Fitting a helical minibinder to a Rieske domain protein

How does a small helical protein hold on to a surface made largely of loops and strands, where oily side chains sit among charges, small polar groups and backbone? That is the problem posed by this site on a Rieske domain-containing protein from Bacteroidota. Every structure and binding effect described here is computed, and none is measured.

The target sequence: MKKNKFKIIITALLLWGSTSAFSQIAFPTITINLNYPQFQRLKLDGGFVYVEGSWKGIILYRQNDNTYLAYERACSHHPNDPCGLVQVDGSSLFMICNCCRSSFNFSDGQPMGGPASRPLIQYRIDLDGSTLKISDEIIN

The starting binder, 77 residues long: DQIQEDLEYLQEIIDAIQEILAEGGPSKIMRRAMRDSARRILKILKKLAKNKDATKEQKAQIVVMQKQAREILKQAQ

Backbone model:
């Protein structure tokens, strides 16, 4: 009986630990109406907008065929540094931290160059018609 | 004018890619990304050229931008 309770406690701690990403970056679900003028860039494949509401903000990107991706702007190399803020490069070919020069691809947020060794955090998107929701569930 | 805003945005992308190409030395991965972007831009421009609300001036701009995007495809091989 004590050994079974100890197993349950260990399992609960492991499950609690595996959800630590939600406790670090918690924000209310962001609801976006894609028909609003500020979101018109998202009607073009390769278009993006910056969205408030996460750790340092979100890059919301339209890949193709109505596929949308939401990336955390906190640089994966130095996320706690005030300058660790990722932006879309002027060419729109990649995302970049101007502080450390880590660059990241849009397809999966993986580093393409610079010191970063981990991808940008990617948030779950739910799309229903023209209503796009970004939740704090990390999917990568 | 949504067409004009889209053309200005696509032109900024074209100009930025051409600047990288002019500086020389993009990686193989970067050259593929440039080609993919140029093909996407050409597809968008083709749709805008067929839009009945596009002005003659906008259609002329589209032809110029299509030439620019095809040059990116050539240079980024």

The binder meets the site with its first two helices. Each trial makes one edit to the running best, which at first is this starting design.

What does R40K do in the second helix, where the binder's Arg40 rests against target Asp45 and Gly46? Predicted affinity decreases sharply. The lysine version has no reliable placement on the target, so its contacts cannot be read. The charge is unchanged, which suggests that arginine's reach or shape matters in this setting.

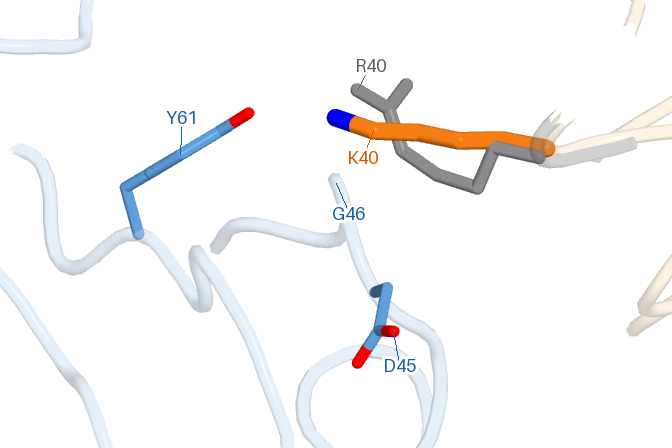
The R40K edit near target Asp45, Gly46 and Tyr61, with the old side chain in gray, the new one in orange and target residues in blue. Throughout, dashed lines are the polar contacts of just the one model drawn; some don't hold up in repeat predictions, and the text doesn't count them.

How does Y9E fare in the first helix, where Tyr9 lies against target Arg41 and Leu44? It is predicted to be very damaging, and again the binder's position is uncertain. Glutamate could in principle pair with the arginine, but it is probably a poor substitute for a broad ring beside a leucine.

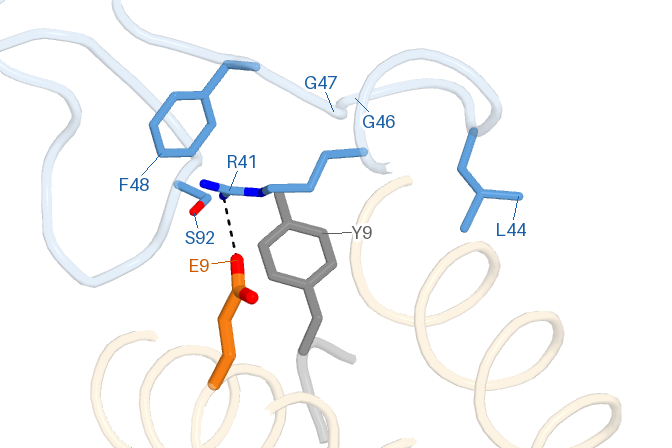
Y9E, with target Arg41, Leu44 and Phe48 among the residues shown.

And Y9L, which puts a hydrophobic side chain in place of that same ring? This is expected to be a much weaker binder. Leucine only grazes target Arg41 and Leu44. Taken together, the two edits suggest that the position needs tyrosine's size and flat face, and that oiliness is insufficient.

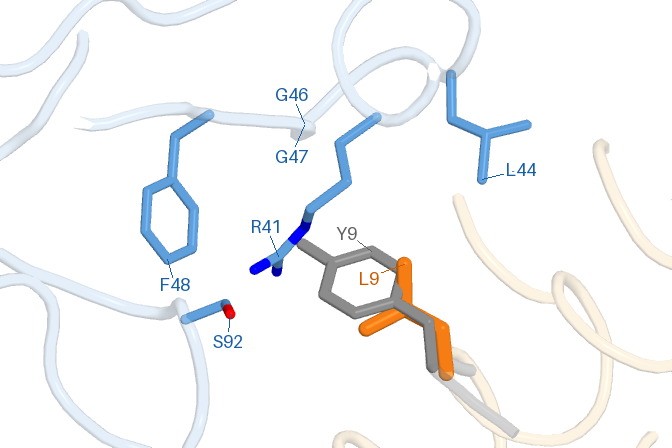
Y9L beside target Arg41, Leu44 and Phe48.

What happens with D6L, given that the binder's Asp6 forms a salt bridge with target Arg41 and touches Leu44? The edit is predicted to destabilize the complex greatly. Leucine contacts target Gln40 and Leu44 but cannot pair with a charge, and the starting design may depend on that pairing.

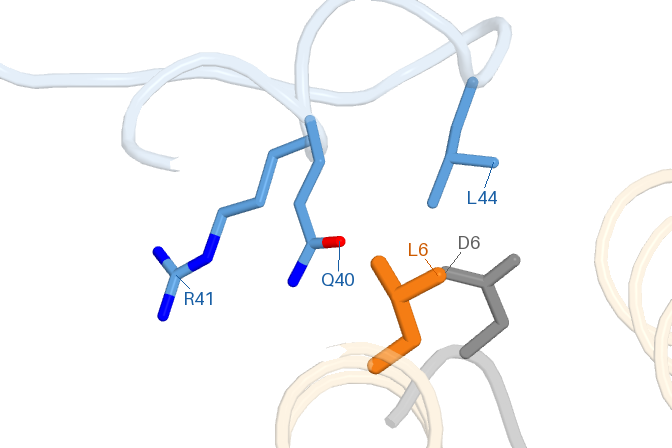
D6L alongside target Gln40, Arg41 and Leu44.

What about D6E, which lengthens the acid facing target Arg41 by one carbon? It is expected to hurt badly. No trustworthy arrangement of the complex emerges, so the reason is uncertain, but the geometry of the acid may matter as well as its charge.

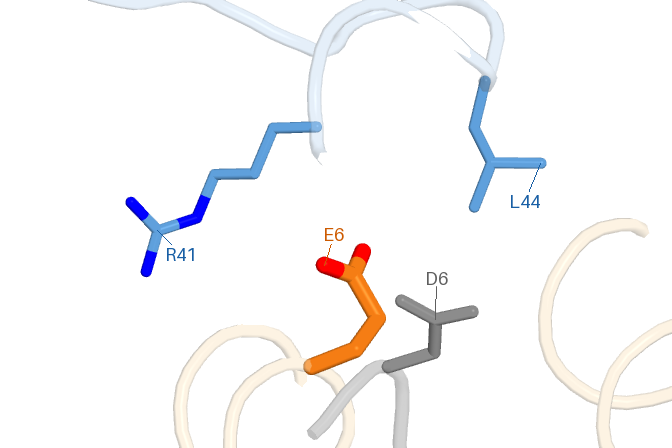
D6E next to target Arg41 and Leu44.

How does the second helix respond to M30D, where Met30 nestles against target Leu93 and Phe94? Predicted affinity decreases. Aspartate makes only glancing contact with target Phe94 and Met112. A short, charged group prefers water and likely covers this oily patch poorly.

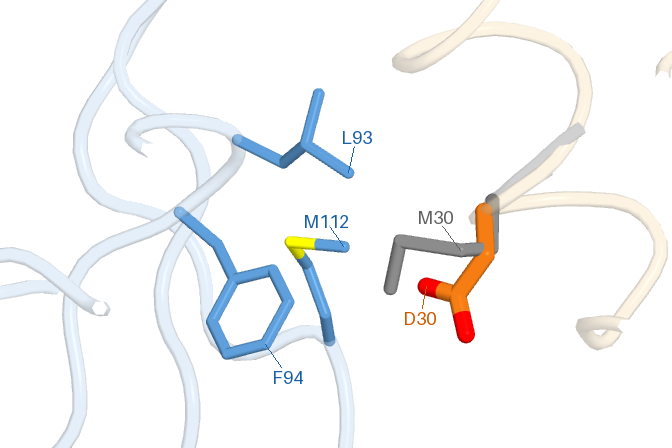
M30D with target Leu93, Phe94 and Met112.

What comes of A16L, which enlarges a first-helix alanine touching target Ser91? The result is expected to bind far more weakly. Leucine reaches target Gly90 as well as Ser91, so lost contact is not the explanation. The extra bulk may disturb how this design sits against the loop.

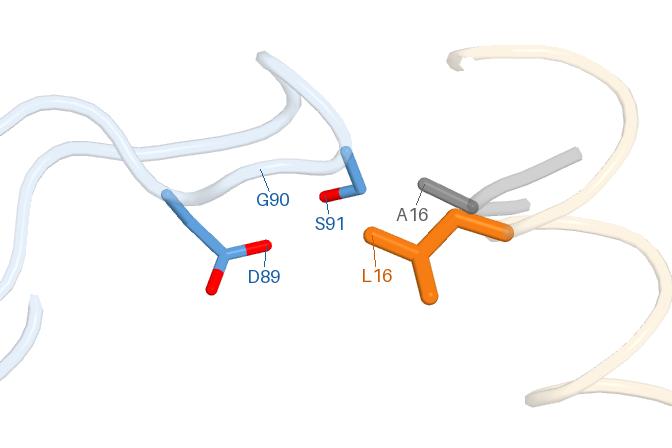
A16L by target Asp89, Gly90 and Ser91.

What is the effect of I17T, one position along, where Ile17 leans on target Leu93? It is predicted to be tolerated, with no real change. Threonine just brushes target Ser91 and Leu93, while the binder's Arg40 gains a hydrogen bond to the backbone of target Asp45. The two effects may offset each other, and Ile17 stays.

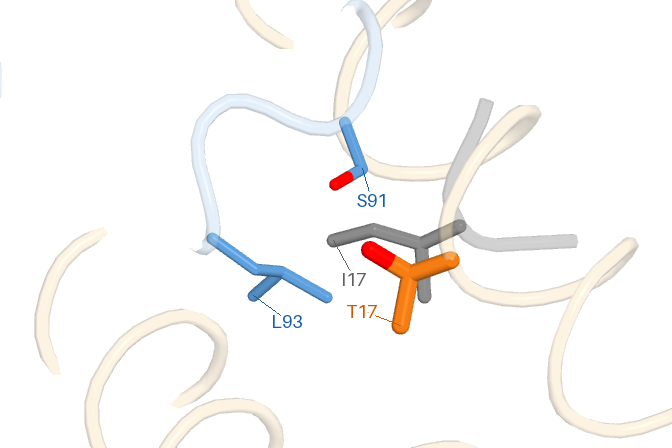
I17T near target Ser91 and Leu93.

What does E5W bring to the first helix, where Glu5 only skims target Arg41? The edit is predicted to be damaging. Tryptophan does settle against target Gln40 and Arg41, so the added contact does not explain the result. Removing a negative charge near the arginine may cost more than the ring returns.

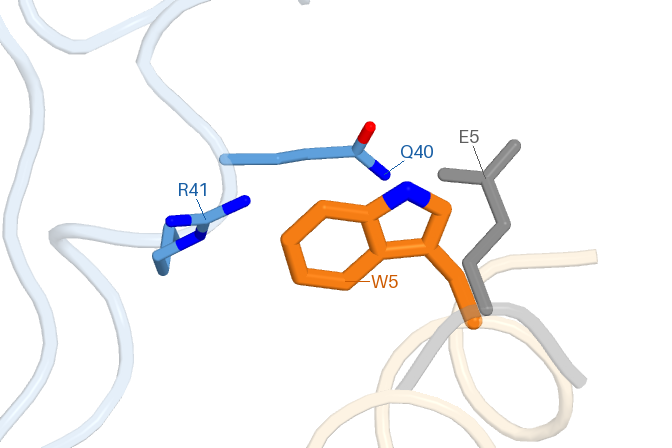
E5W beside target Gln40 and Arg41.

How does I44N play out in the second helix, where the binder's Ile44 touches the target's Leu44? It is predicted to be highly advantageous and becomes the running best. Asparagine keeps the leucine contact and adds a hydrogen bond to the backbone of target Asp45, which isoleucine's side chain cannot do.

Nearby, the binder's Lys43 gains a salt bridge with target Asp45, its Arg40 leaves target Gly46, and its Lys47 comes close to the like charge of target Arg62. The new polar links probably outweigh those costs by fixing the helix against the loop.

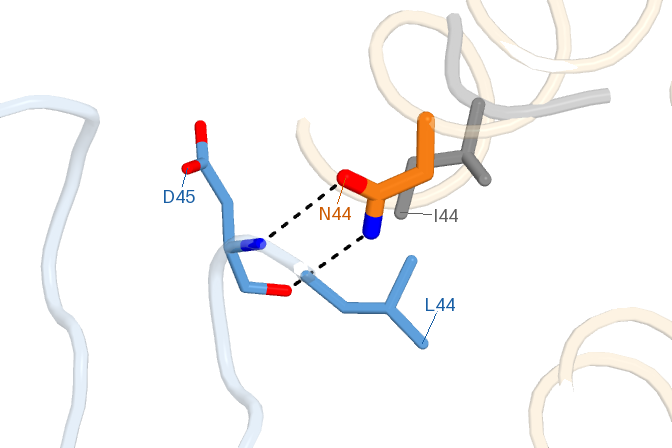
I44N with target Leu44 and Asp45.

What does D6L do now that Asn44 is in place and the binder's Asp6 touches target Leu44 without a salt bridge? Predicted affinity is essentially unchanged, and the edit is not kept. Leucine meets target Gln40, Arg41 and Leu44, while the binder's Tyr9 reaches target Phe48 and its Leu10 reaches target Leu44. Unlike in the starting design, there is no bridge to lose, which may explain the difference.

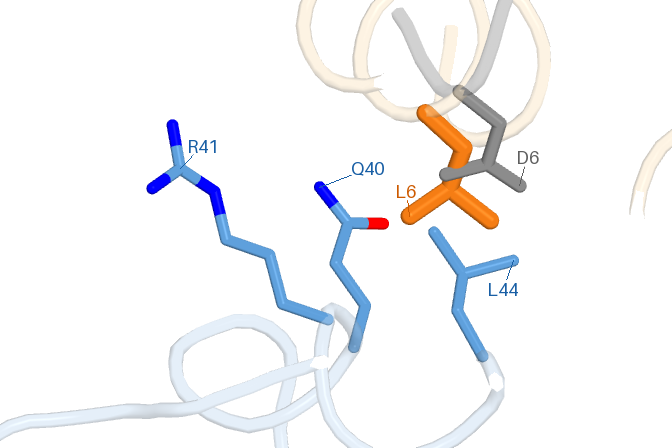
D6L shown against target Gln40, Arg41 and Leu44.

What about Q2R at the start of the first helix, where Gln2 contacts target Gln40? It is predicted to be tolerated, without any gain, so Gln2 remains. Arginine makes the same contact, suggesting that either long polar side chain can serve at this edge.

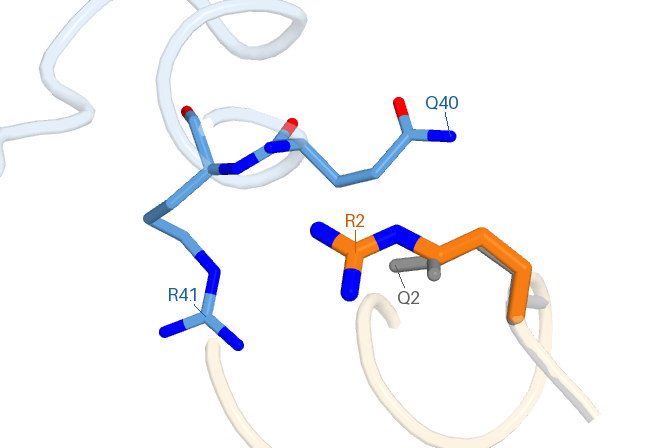
Q2R near target Gln40 and Arg41.

How does M34W fare, replacing a second-helix methionine that sits against target Leu93? It is predicted to destabilize the complex severely. Tryptophan touches the same leucine, so the contacts alone give no reason. A large, rigid ring may fit poorly where a flexible chain can adapt.

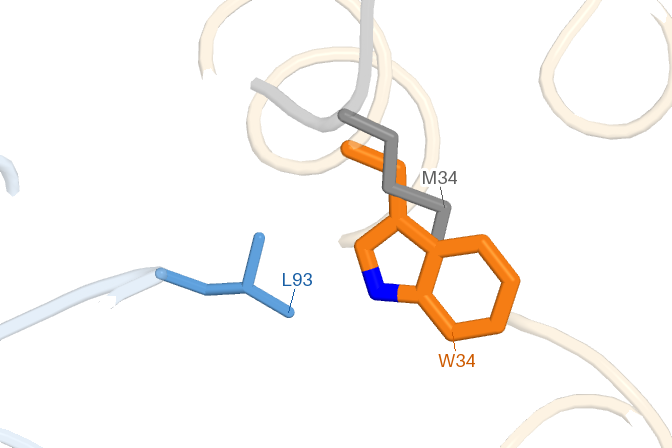
M34W next to target Leu93.

What does A16L do in the Asn44 design, where Ala16 still touches target Ser91? This time it is expected neither to help nor to hurt, and alanine is retained. Leucine contacts Ser91 without reaching target Gly90. Perhaps the binder now sits in a way that leaves room for it.

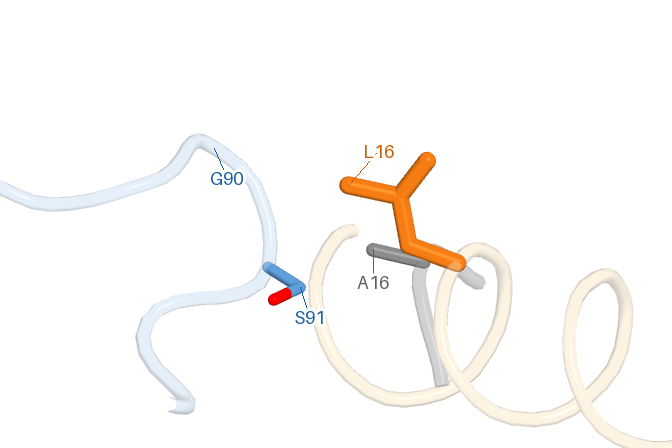
A16L alongside target Gly90 and Ser91.

What follows from N44Y, given that the binder's Asn44 touches target Leu44 and hydrogen-bonds to the backbone of Asp45? Predicted affinity decreases steeply. Tyrosine keeps the leucine contact but loses the hydrogen bond, and the binder's Gln2 parts from target Gln40. The binder's Arg40 returns to target Gly46 and its Lys47 moves away from target Arg62, evidently without making up the loss. Since isoleucine and tyrosine both lack the backbone bond, it is the likeliest source of asparagine's advantage.

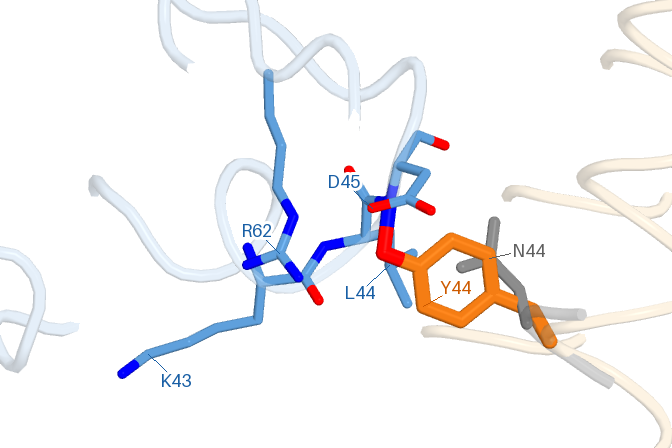
N44Y among target Lys43, Leu44, Asp45 and Arg62.

How does R40K behave alongside Asn44, with the binder's Arg40 now touching only target Asp45? The edit is expected to help, and it joins Asn44 in the running best. Lysine contacts target Asp45, Gly46 and Gln63. The same edit was predicted to be very damaging in the starting design, so its slimmer tip probably suits this spot only once Asn44 holds the helix in place.

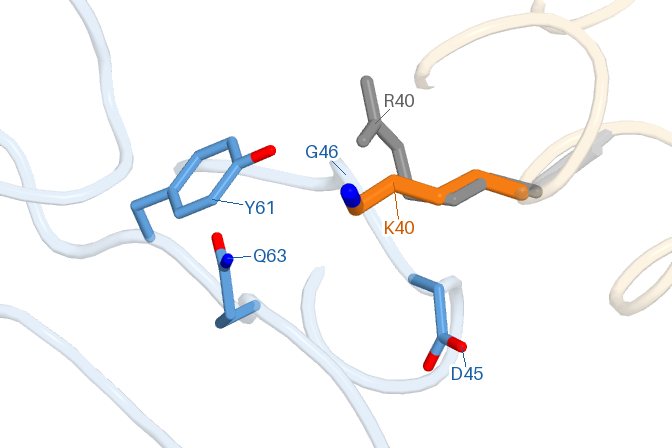
R40K with target Asp45, Gly46, Tyr61 and Gln63.

What does M34F do where the binder's Met34 meets target Leu93? This version is expected to be a weaker binder. Phenylalanine keeps that contact, but the binder's Met30 and Ala33 both lose theirs with Leu93. The salt bridge from its Asp6 to target Arg41, present again in the running best, also disappears. As may be true of tryptophan, the ring seems to push the binder out of position.

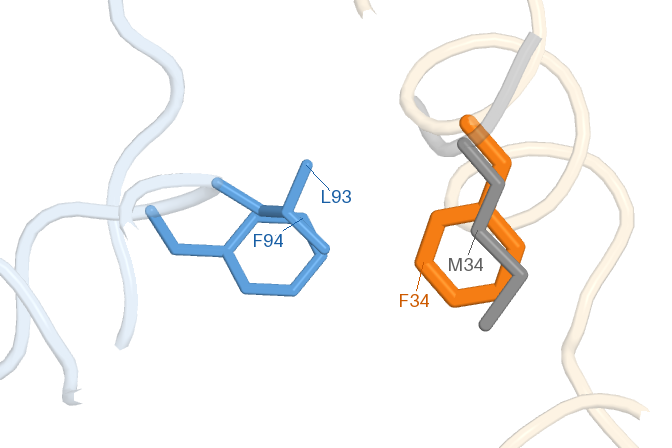
M34F beside target Leu93 and Phe94.

The best design overall carries I44N and R40K. It is predicted to be a much stronger binder than the start, and its interface is modelled with confidence.

Its sequence: DQIQEDLEYLQEIIDAIQEILAEGGPSKIMRRAMRDSARKILKNLKKLAKNKDATKEQKAQIVVMQKQAREILKQAQ

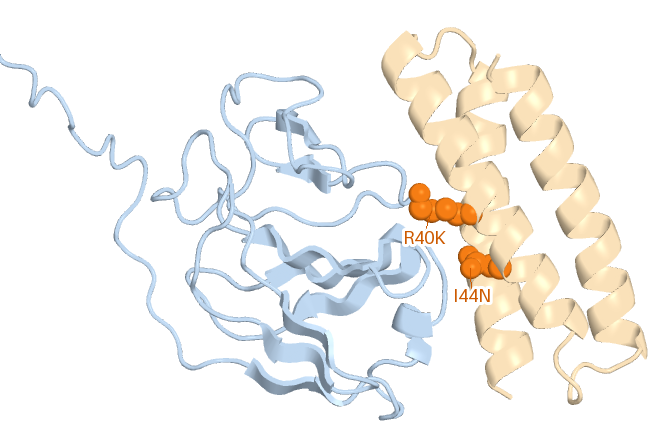
The whole final complex, with the target in pale blue, the binder in pale orange and the side chains that differ from the start as orange spheres.

So what does this target want from a binder? Around target Asp45, the predictions favor polar partners: a small amide at binder position 44 to bond with the backbone and, once that is present, lysine at 40. In the final model, the binder's Lys43 bridges to target Asp45 and Asp65, and its Lys47 also pairs with Asp65, though neither was edited.

Against target Arg41 and Leu44, the predictions favor tyrosine's ring at binder position 9, with glutamate kept at 5 and aspartate the safest choice at 6. Over target Leu93 and Phe94, they favor flexible, hydrophobic methionines at binder positions 30 and 34. Positions 2 and 17 look more forgiving, and alanine is the safer residue at 16.

The changes to avoid are aromatic rings at binder positions 5, 34 and 44, an acid at 30, and smaller side chains at 9. Edits at 6, 16 and 40 need judging in context, because their predicted effects differ once Asn44 is present.